The binder covers a largely nonpolar surface on a STAS/SEC14 domain-containing protein from an Anaerolineae bacterium. Two helical stretches and their adjoining loops form this surface, presenting tryptophans, phenylalanines and methionines with several basic residues nearby.

Target sequence: MFETLPESTENCIGFKVSGKVTAQDYEDLVPKLDEAIARYGKINLLVVFGDFEGWDGLDAAKADFAFGTHGYRQVEKAAFVGDKKWQEWMVKIMAPFTRHTEERFFGPDEMEAAWQWVLGQ

The starting design is a helical minibinder of 78 residues: ETMAEDLRELLEILREFVEEAKSLSDDPDFGKTMEELAGRIDALLAAVADAEEASDEAMEEYFKIFEDFQRAISKEFQ

Modelled complex:
């Protein structure tokens, strides 16, 4: 599931990924990104990796593939916060599809730095 | 780009990371797991080499390979 983080602003959207990720999670997230992009032109993202339990069926997996390979040009910065090696490699694997975005991986002790970076502070 | 082209690019990148992961561990069971994943990636690349579209079967195998890689990495390095 995706959970919106309370530190989010209208153009800097943070969310946590945990448990089983569903196709509905992407159906809820994508309109929020599209609306913010339509209103502000450029947005930033912050993604926190929690206890990921996989994708809930083929439809969820296909939604994730489509989302990741779309590569939103209007995302200027994306911060990824996590404590696992595979999370960092997942970000690196997808980087060729997100070449318009400046991406940084932060450790779990670096949450404040991650927010400062995406907020432009 | 098509879903099949994106799948081929992701498989090539994942293949490189599997080789990198193999080089980072002296554990022979981990090394064997990486070799098996590399073989599955190579077989899937061959199966989709000329595809215009990614079939459900191809997408399902890709995500299984990725999940098996993620679990192996998580166990070995964290």
């Amino acid at each position: 599931m995706f959970e919106t983080l309370p530190e989010s602003t209208e153009n800097c959207i943070g969310f946590k990924v945990s448990g089983k990720v569903t196709a509905q999670d992407y159906e809820d997230l994508v309109p929020k990104l599209d609306e913010a992009i339509a209103r502000y032109g450029k947005i930033n993202l912050l993604v926190v990796f929690g206890d990921f339990e996989g994708w809930d069926g083929l439809d969820a997996a296909k939604a994730d593939f489509a989302f990741g390979t779309h590569g939103y040009r209007q995302v200027e910065k994306a911060a990824f916060v996590g404590d696992k090696k595979w999370q960092e490699w997942m970000v690196k694997i997808m980087a060729p599809f997100t070449r318009h975005t400046e991406e940084r991986f932060f450790g779990p002790d670096e949450m404040e730095a991650a927010w400062q970076w995406v907020l432009g502070q | 780009e098509t879903m099949a082209e994106d799948l081929r690019e992701l498989l090539e990148i994942l293949r490189e990371f599997v080789e990198e992961a193999k080089s980072l561990s002296d554990d022979p069971d981990f090394g064997k797991t990486m070799e098996e994943l590399a073989g599955r990636i190579d077989a899937l690349l061959a199966a989709v080499a000329d595809a215009e579209e990614a079939s459900d079967e191809a997408m399902e195998e890709y995500f299984k390979i990725f999940e098996d890689f993620q679990r192996a990495i998580s166990k070995e390095f964290q």

All structures and outcomes here are computed, reflecting predicted interface quality without any experimental check. Each variant is built on the baseline, meaning the best design so far, and compared with it. The first baseline is the starting design, which cannot be placed reliably on the target.

## Variant 1: D6Y, A21L, Q70D, I73Y

Combining D6Y and A21L in binder helix 1 with Q70D and I73Y in helix 3 scores below the baseline. Neither design has a dependable pose, so there are no contacts to explain the drop or single out an edit. The starting design stays.

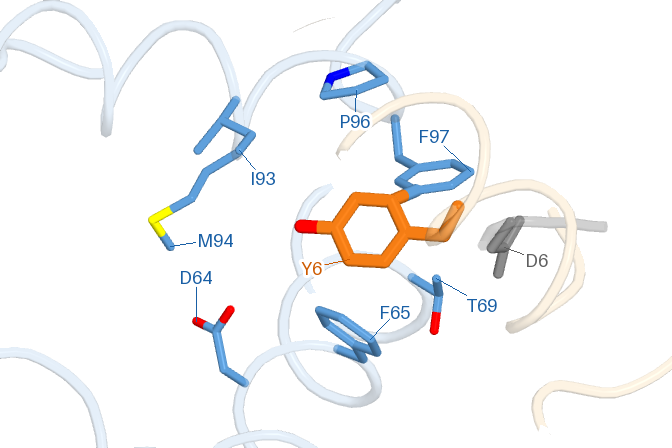
D6Y, with the old side chain in gray, the new one in orange and target residues, including F65, P96 and F97, in blue. In every panel, a dashed line is a polar contact in that particular model; a bond that most other predictions lack is treated as absent in the text.

## Variant 2: E67L

E67L, in helix 3, scores far above the baseline. The binder now adopts a well-defined pose, with its leucine against target G57, L58 and A61. That patch offers no positive charge to pair with a glutamate, so burying one there was probably costly. E67L is carried forward.

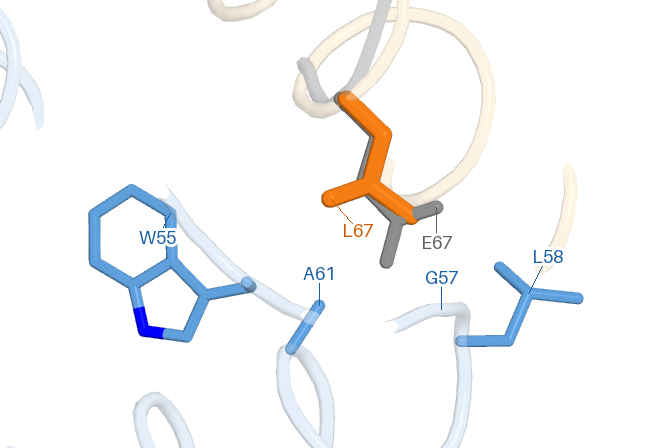
E67L beside target W55, G57, L58 and A61, with the old binder superimposed on the new pose.

## Variant 3: F17Y, E60S, Q70F, Q78M

Together, F17Y, E60S, Q70F and Q78M are predicted to be very harmful, and the pose becomes uncertain. In the baseline, binder F17 lies on target W89, K92 and I93, while binder E60 forms a salt bridge with target K62. Binder Q70 hydrogen-bonds to the backbone of target E53, and the binder's terminal Q78 only grazes the surface. Serine cannot keep that salt bridge, nor phenylalanine that hydrogen bond, but their effects cannot be separated here.

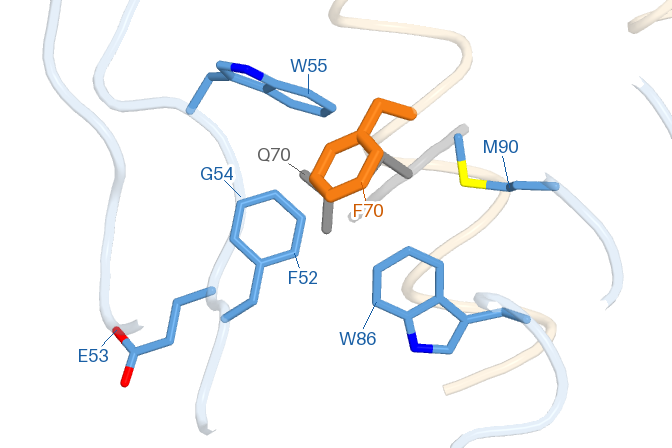
Q70F among target E53, W55, W86 and M90.

## Variant 4: E1H

E1H, at the binder's N-terminus, scores level with the baseline. Neither side chain makes a lasting contact with the target, which fits the lack of effect. The edit is not kept.

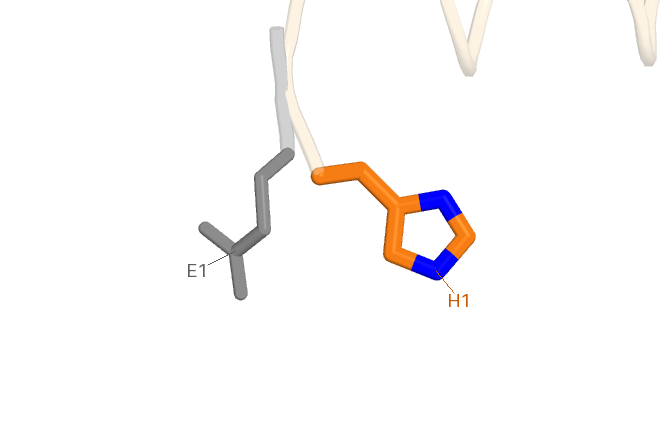
E1H, with no target residue close enough to draw.

## Variant 5: I73V

Trimming a helix 3 side chain with I73V is predicted to be helpful. Valine touches target W86 and W89 just as isoleucine does, and the differences appear elsewhere. Binder L10 gains target I93 and M94, and binder E20 gains a salt bridge to target K85, while binder F69 loses target I93. The smaller residue may let helix 1 settle closer. I73V joins the baseline.

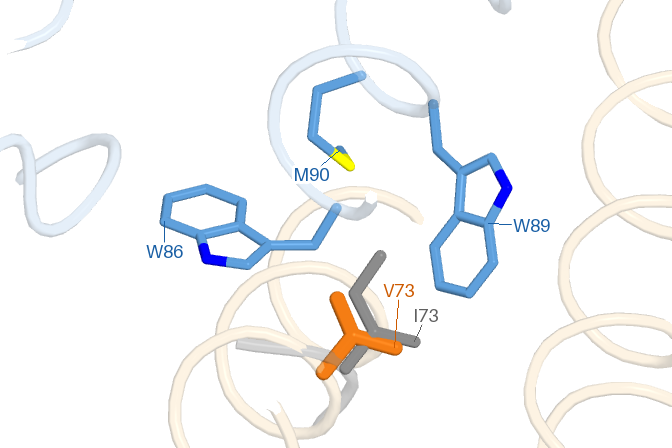
I73V beside target W86, W89 and M90.

## Variant 6: I13W, E20I, E60I, F66L

The set I13W, E20I, E60I and F66L scores far below the baseline and leaves no reliable pose. Tryptophan may crowd the spot where binder I13 meets target I93 and P96. E20I gives up a salt bridge to target K85 and a hydrogen bond to target W89, E60I alters a contact with target L58, and F66L removes a ring from target W55, A61, M90 and I93. Any of these could contribute.

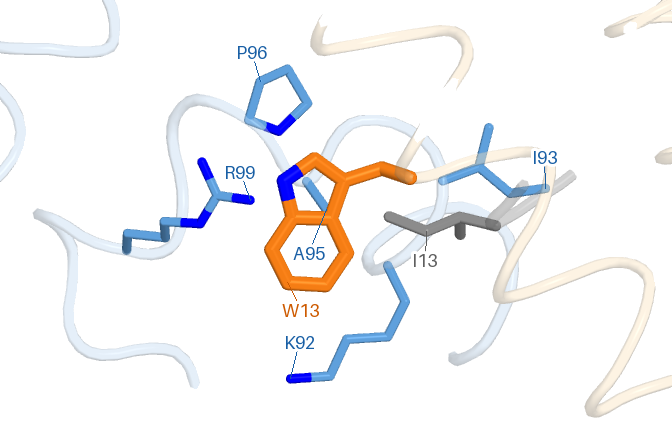
I13W near target K92, I93 and P96.

## Variant 7: F17V

F17V, in helix 1, is predicted to be harmful. Valine still reaches target W89 and I93, but not K92. Binder L10 also loses target I93 and M94, and binder E20 loses its hydrogen bond to target W89. Despite some new contacts elsewhere, the broad ring seems to seat this helix better, and it stays.

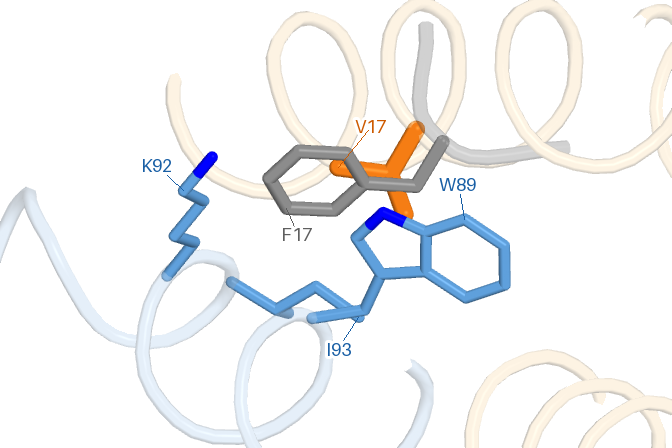
F17V against target W89, K92 and I93.

## Variant 8: L10M

With L10M in helix 1, the design scores about the same as the baseline. Methionine keeps leucine's contacts with target F65, I93, P96 and F97, missing only M94. A flexible nonpolar chain of similar size appears to be an adequate substitute, but the baseline keeps leucine.

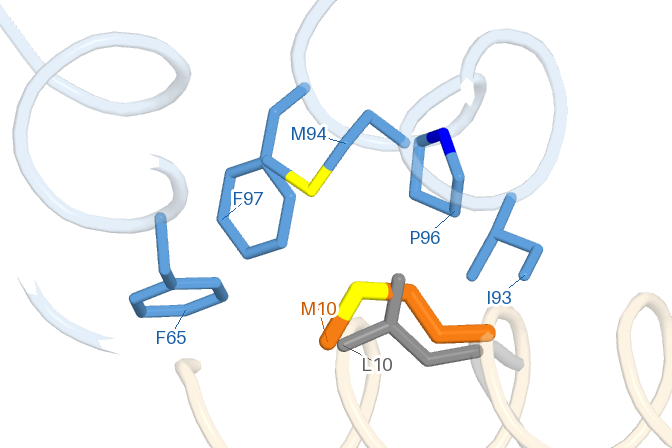
L10M amid target F65, I93, M94, P96 and F97.

## Variant 9: L67Y

L67Y is predicted to be harmless, though it is not adopted. Tyrosine touches only target G57, where leucine also reaches L58 and A61. Since losing that packing costs so little, the earlier gain at this position may owe more to removing the charge than to leucine's exact shape.

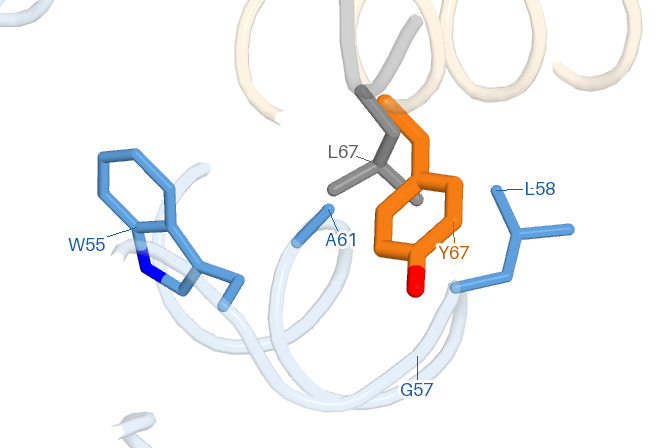
L67Y next to target W55, G57, L58 and A61.

## Variant 10: Q70R

Q70R, in helix 3, scores far below the baseline. Arginine retains both the hydrogen bond to the backbone of target E53 and the packing against target G54, W55, W86 and M90, so these contacts do not explain the fall. One possibility is the cost of fitting a longer, charged side chain among nonpolar neighbours. Glutamine stays.

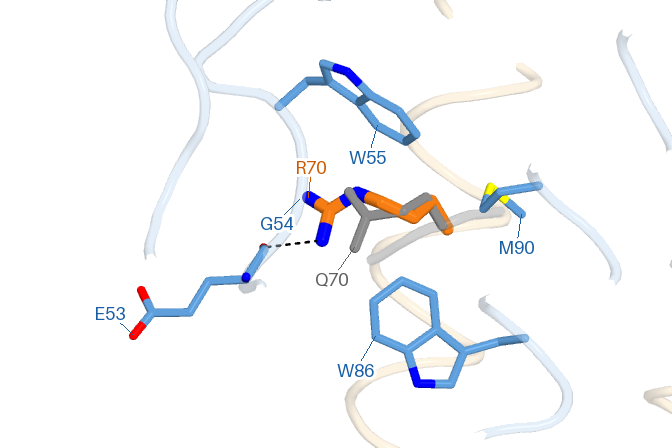
Q70R surrounded by target E53, G54, W55, W86 and M90.

## Variant 11: E20N, M59L, F66D, V73M

E20N, M59L, F66D and V73M are jointly predicted to be very harmful, and the binder can no longer be placed with confidence. F66D is a natural suspect, putting a carboxylate where a ring met target W55, A61, M90 and I93. However, the other edits remove the charge paired with target K85 and alter side chains touching target F65, W86 and W89, so the cause remains open.

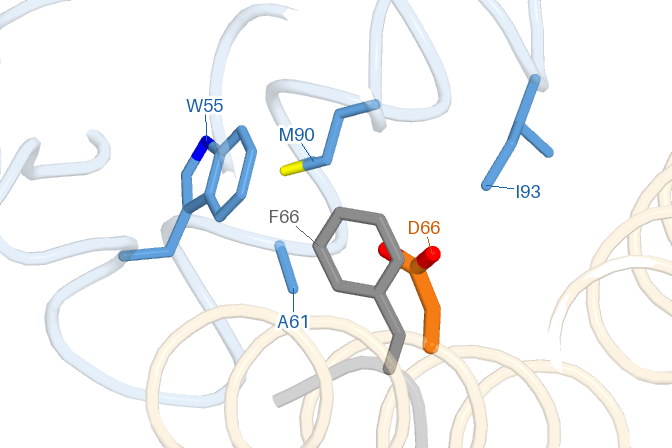
F66D facing target W55, A61, M90 and I93.

## Variant 12: F63Y

Adding a hydroxyl through F63Y, in helix 3, is predicted to be harmless. Either ring rests on target A61, K62 and F65, suggesting that the hydroxyl fits without adding much. The baseline is unchanged.

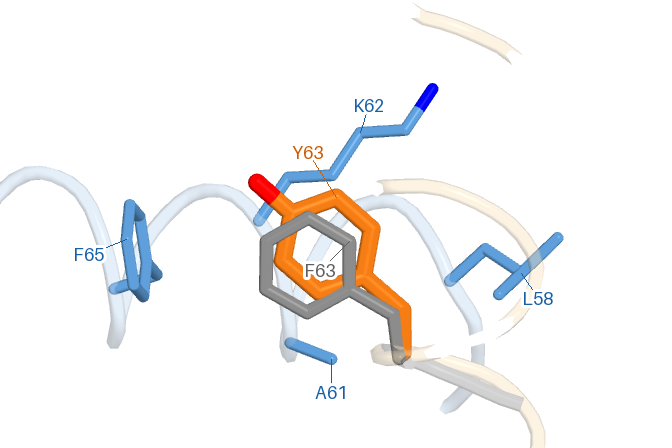
F63Y alongside target L58, A61, K62 and F65.

## Variant 13: L10Q

The L10Q variant scores far below the baseline and is set aside. Glutamine gains a hydrogen bond to the backbone of target I93 but loses contact with target F65 and M94. With little else in this design replacing that nonpolar cover, the new bond is apparently poor compensation.

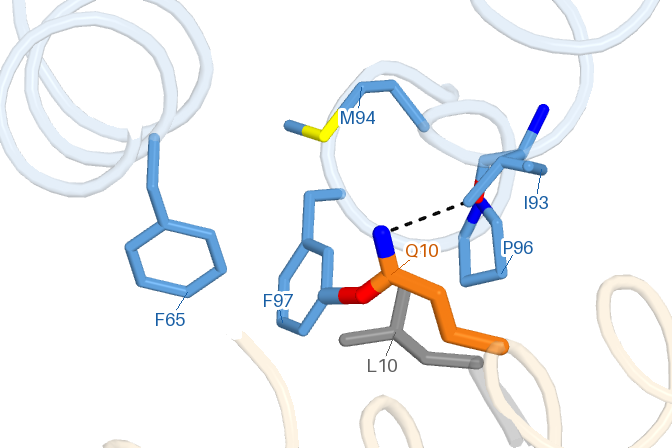
L10Q near target F65, I93, M94, P96 and F97.

## Variant 14: F69V

Shortening a helix 3 side chain with F69V is predicted to be very harmful. Phenylalanine lies against target W89 and M90, whereas valine makes no persistent contact. Binder L10 also loses target I93, M94 and P96, so the ring may help position helix 1 as well as cover the target. It is retained.

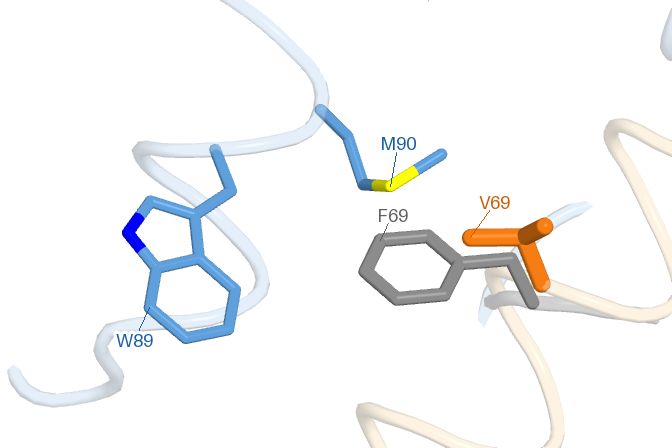
F69V opposite target W89 and M90.

## Variant 15: F63V

F63V scores below the baseline and is dropped. Valine touches target L58 and A61 but no longer reaches K62 or F65, and binder L10 and E20 lose contacts too. Given that tyrosine is tolerated, this position seems to benefit from the reach of an aromatic ring.

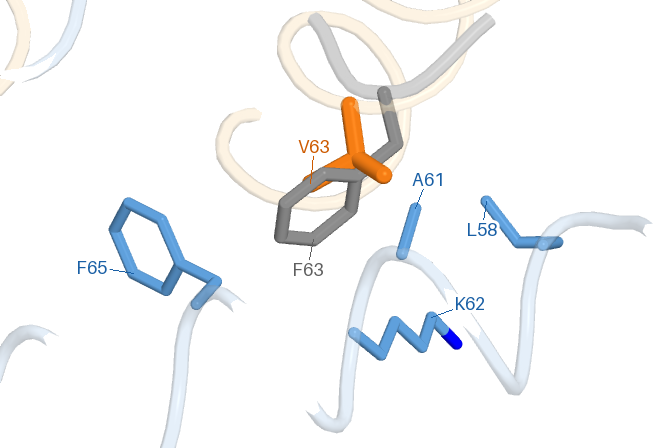
F63V beside target L58, A61, K62 and F65.

## Variant 16: E1H, M3L, L10S, Y62F

The combination of E1H, M3L, L10S and Y62F scores above the baseline. The binder's N-terminal end now engages: its H1 touches target R99, its D6 forms a salt bridge with that arginine, and its L3 and L7 meet target F97. Binder S10 hydrogen-bonds to the backbone of target I93 while giving up most of leucine's packing. In helix 3, binder F62 covers target I93, M94 and F97, where tyrosine only brushed I93.

This extra cover may explain why a polar residue at position 10 is acceptable here when glutamine alone was not, though serine's smaller size could also matter. E1H made no difference by itself and the others are untested singly, so the credit belongs to the group. All four are carried forward.

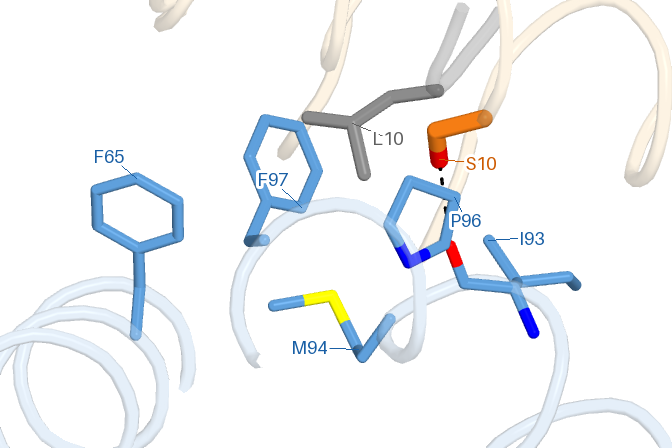
L10S among target F65, I93, M94, P96 and F97.

## Variant 17: R71L

R71L, in helix 3, scores on a par with the baseline. Arginine only skims target W55 and G57, and leucine just reaches target K20. The position looks peripheral, and the edit is not kept.

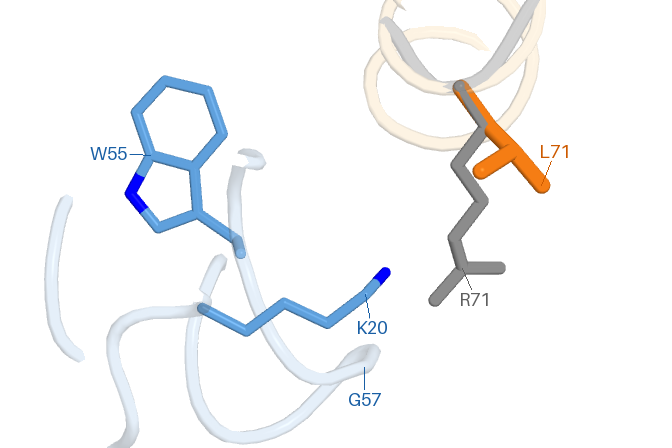
R71L with target K20, W55 and G57.

## Variant 18: I13V

I13V, in helix 1, is predicted to be harmless. Valine holds on to target I93 but loses P96, a contact that appears dispensable. Isoleucine remains in the baseline.

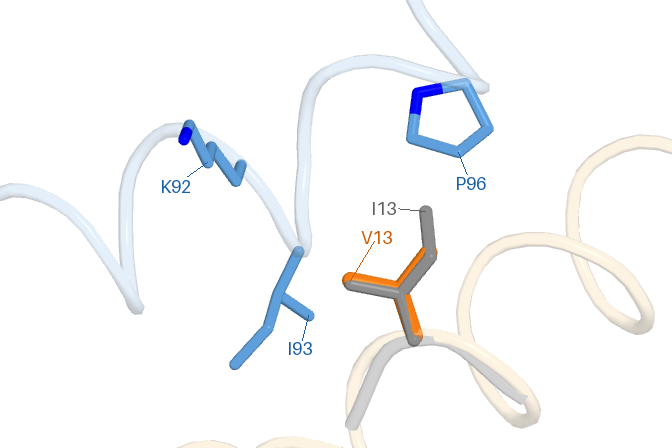
I13V next to target K92, I93 and P96.

## What the predictions favor

The best design is variant 16, which scores far above the start and carries E1H, M3L, L10S, Y62F, E67L and I73V.

Final sequence: HTLAEDLRESLEILREFVEEAKSLSDDPDFGKTMEELAGRIDALLAAVADAEEASDEAMEEFFKIFLDFQRAVSKEFQ

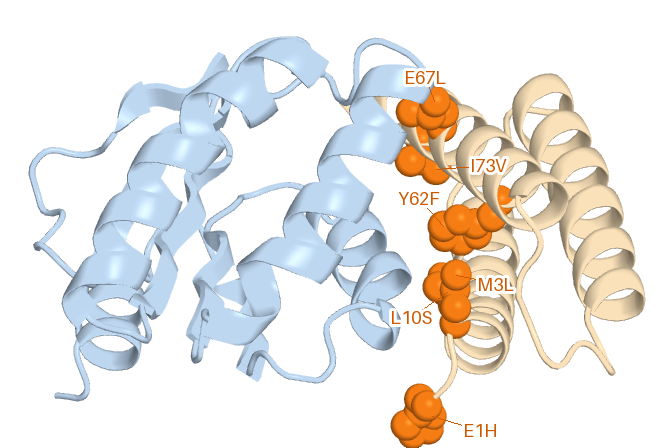
The final complex, with the target in pale blue, the binder in pale orange and side chains that differ from the start as orange spheres.

The predictions favor two binder helices presenting a broad nonpolar face to the target. Aromatic rings at binder positions 17, 63 and 69 each do better than valine, most strongly at 69. Binder F66 is also central in the model, although it was only changed alongside other edits. Position 67 suits an uncharged residue such as leucine or tyrosine, and position 73 prefers valine to isoleucine against target W86 and W89.

The target patch around I93, M94 and F97 appears to need nonpolar cover, either from leucine or methionine at binder position 10, or from binder F62, L3 and L7 around a serine there. Polar contacts complete the modelled interface: binder Q70 reaches the backbone of target E53, and acidic residues on helix 1 pair with target K85 and R99. The predictions argue against glutamate at binder position 67, arginine at 70, shrinking the interface rings to valine, and trading nonpolar packing for a hydrogen bond without replacing the lost cover.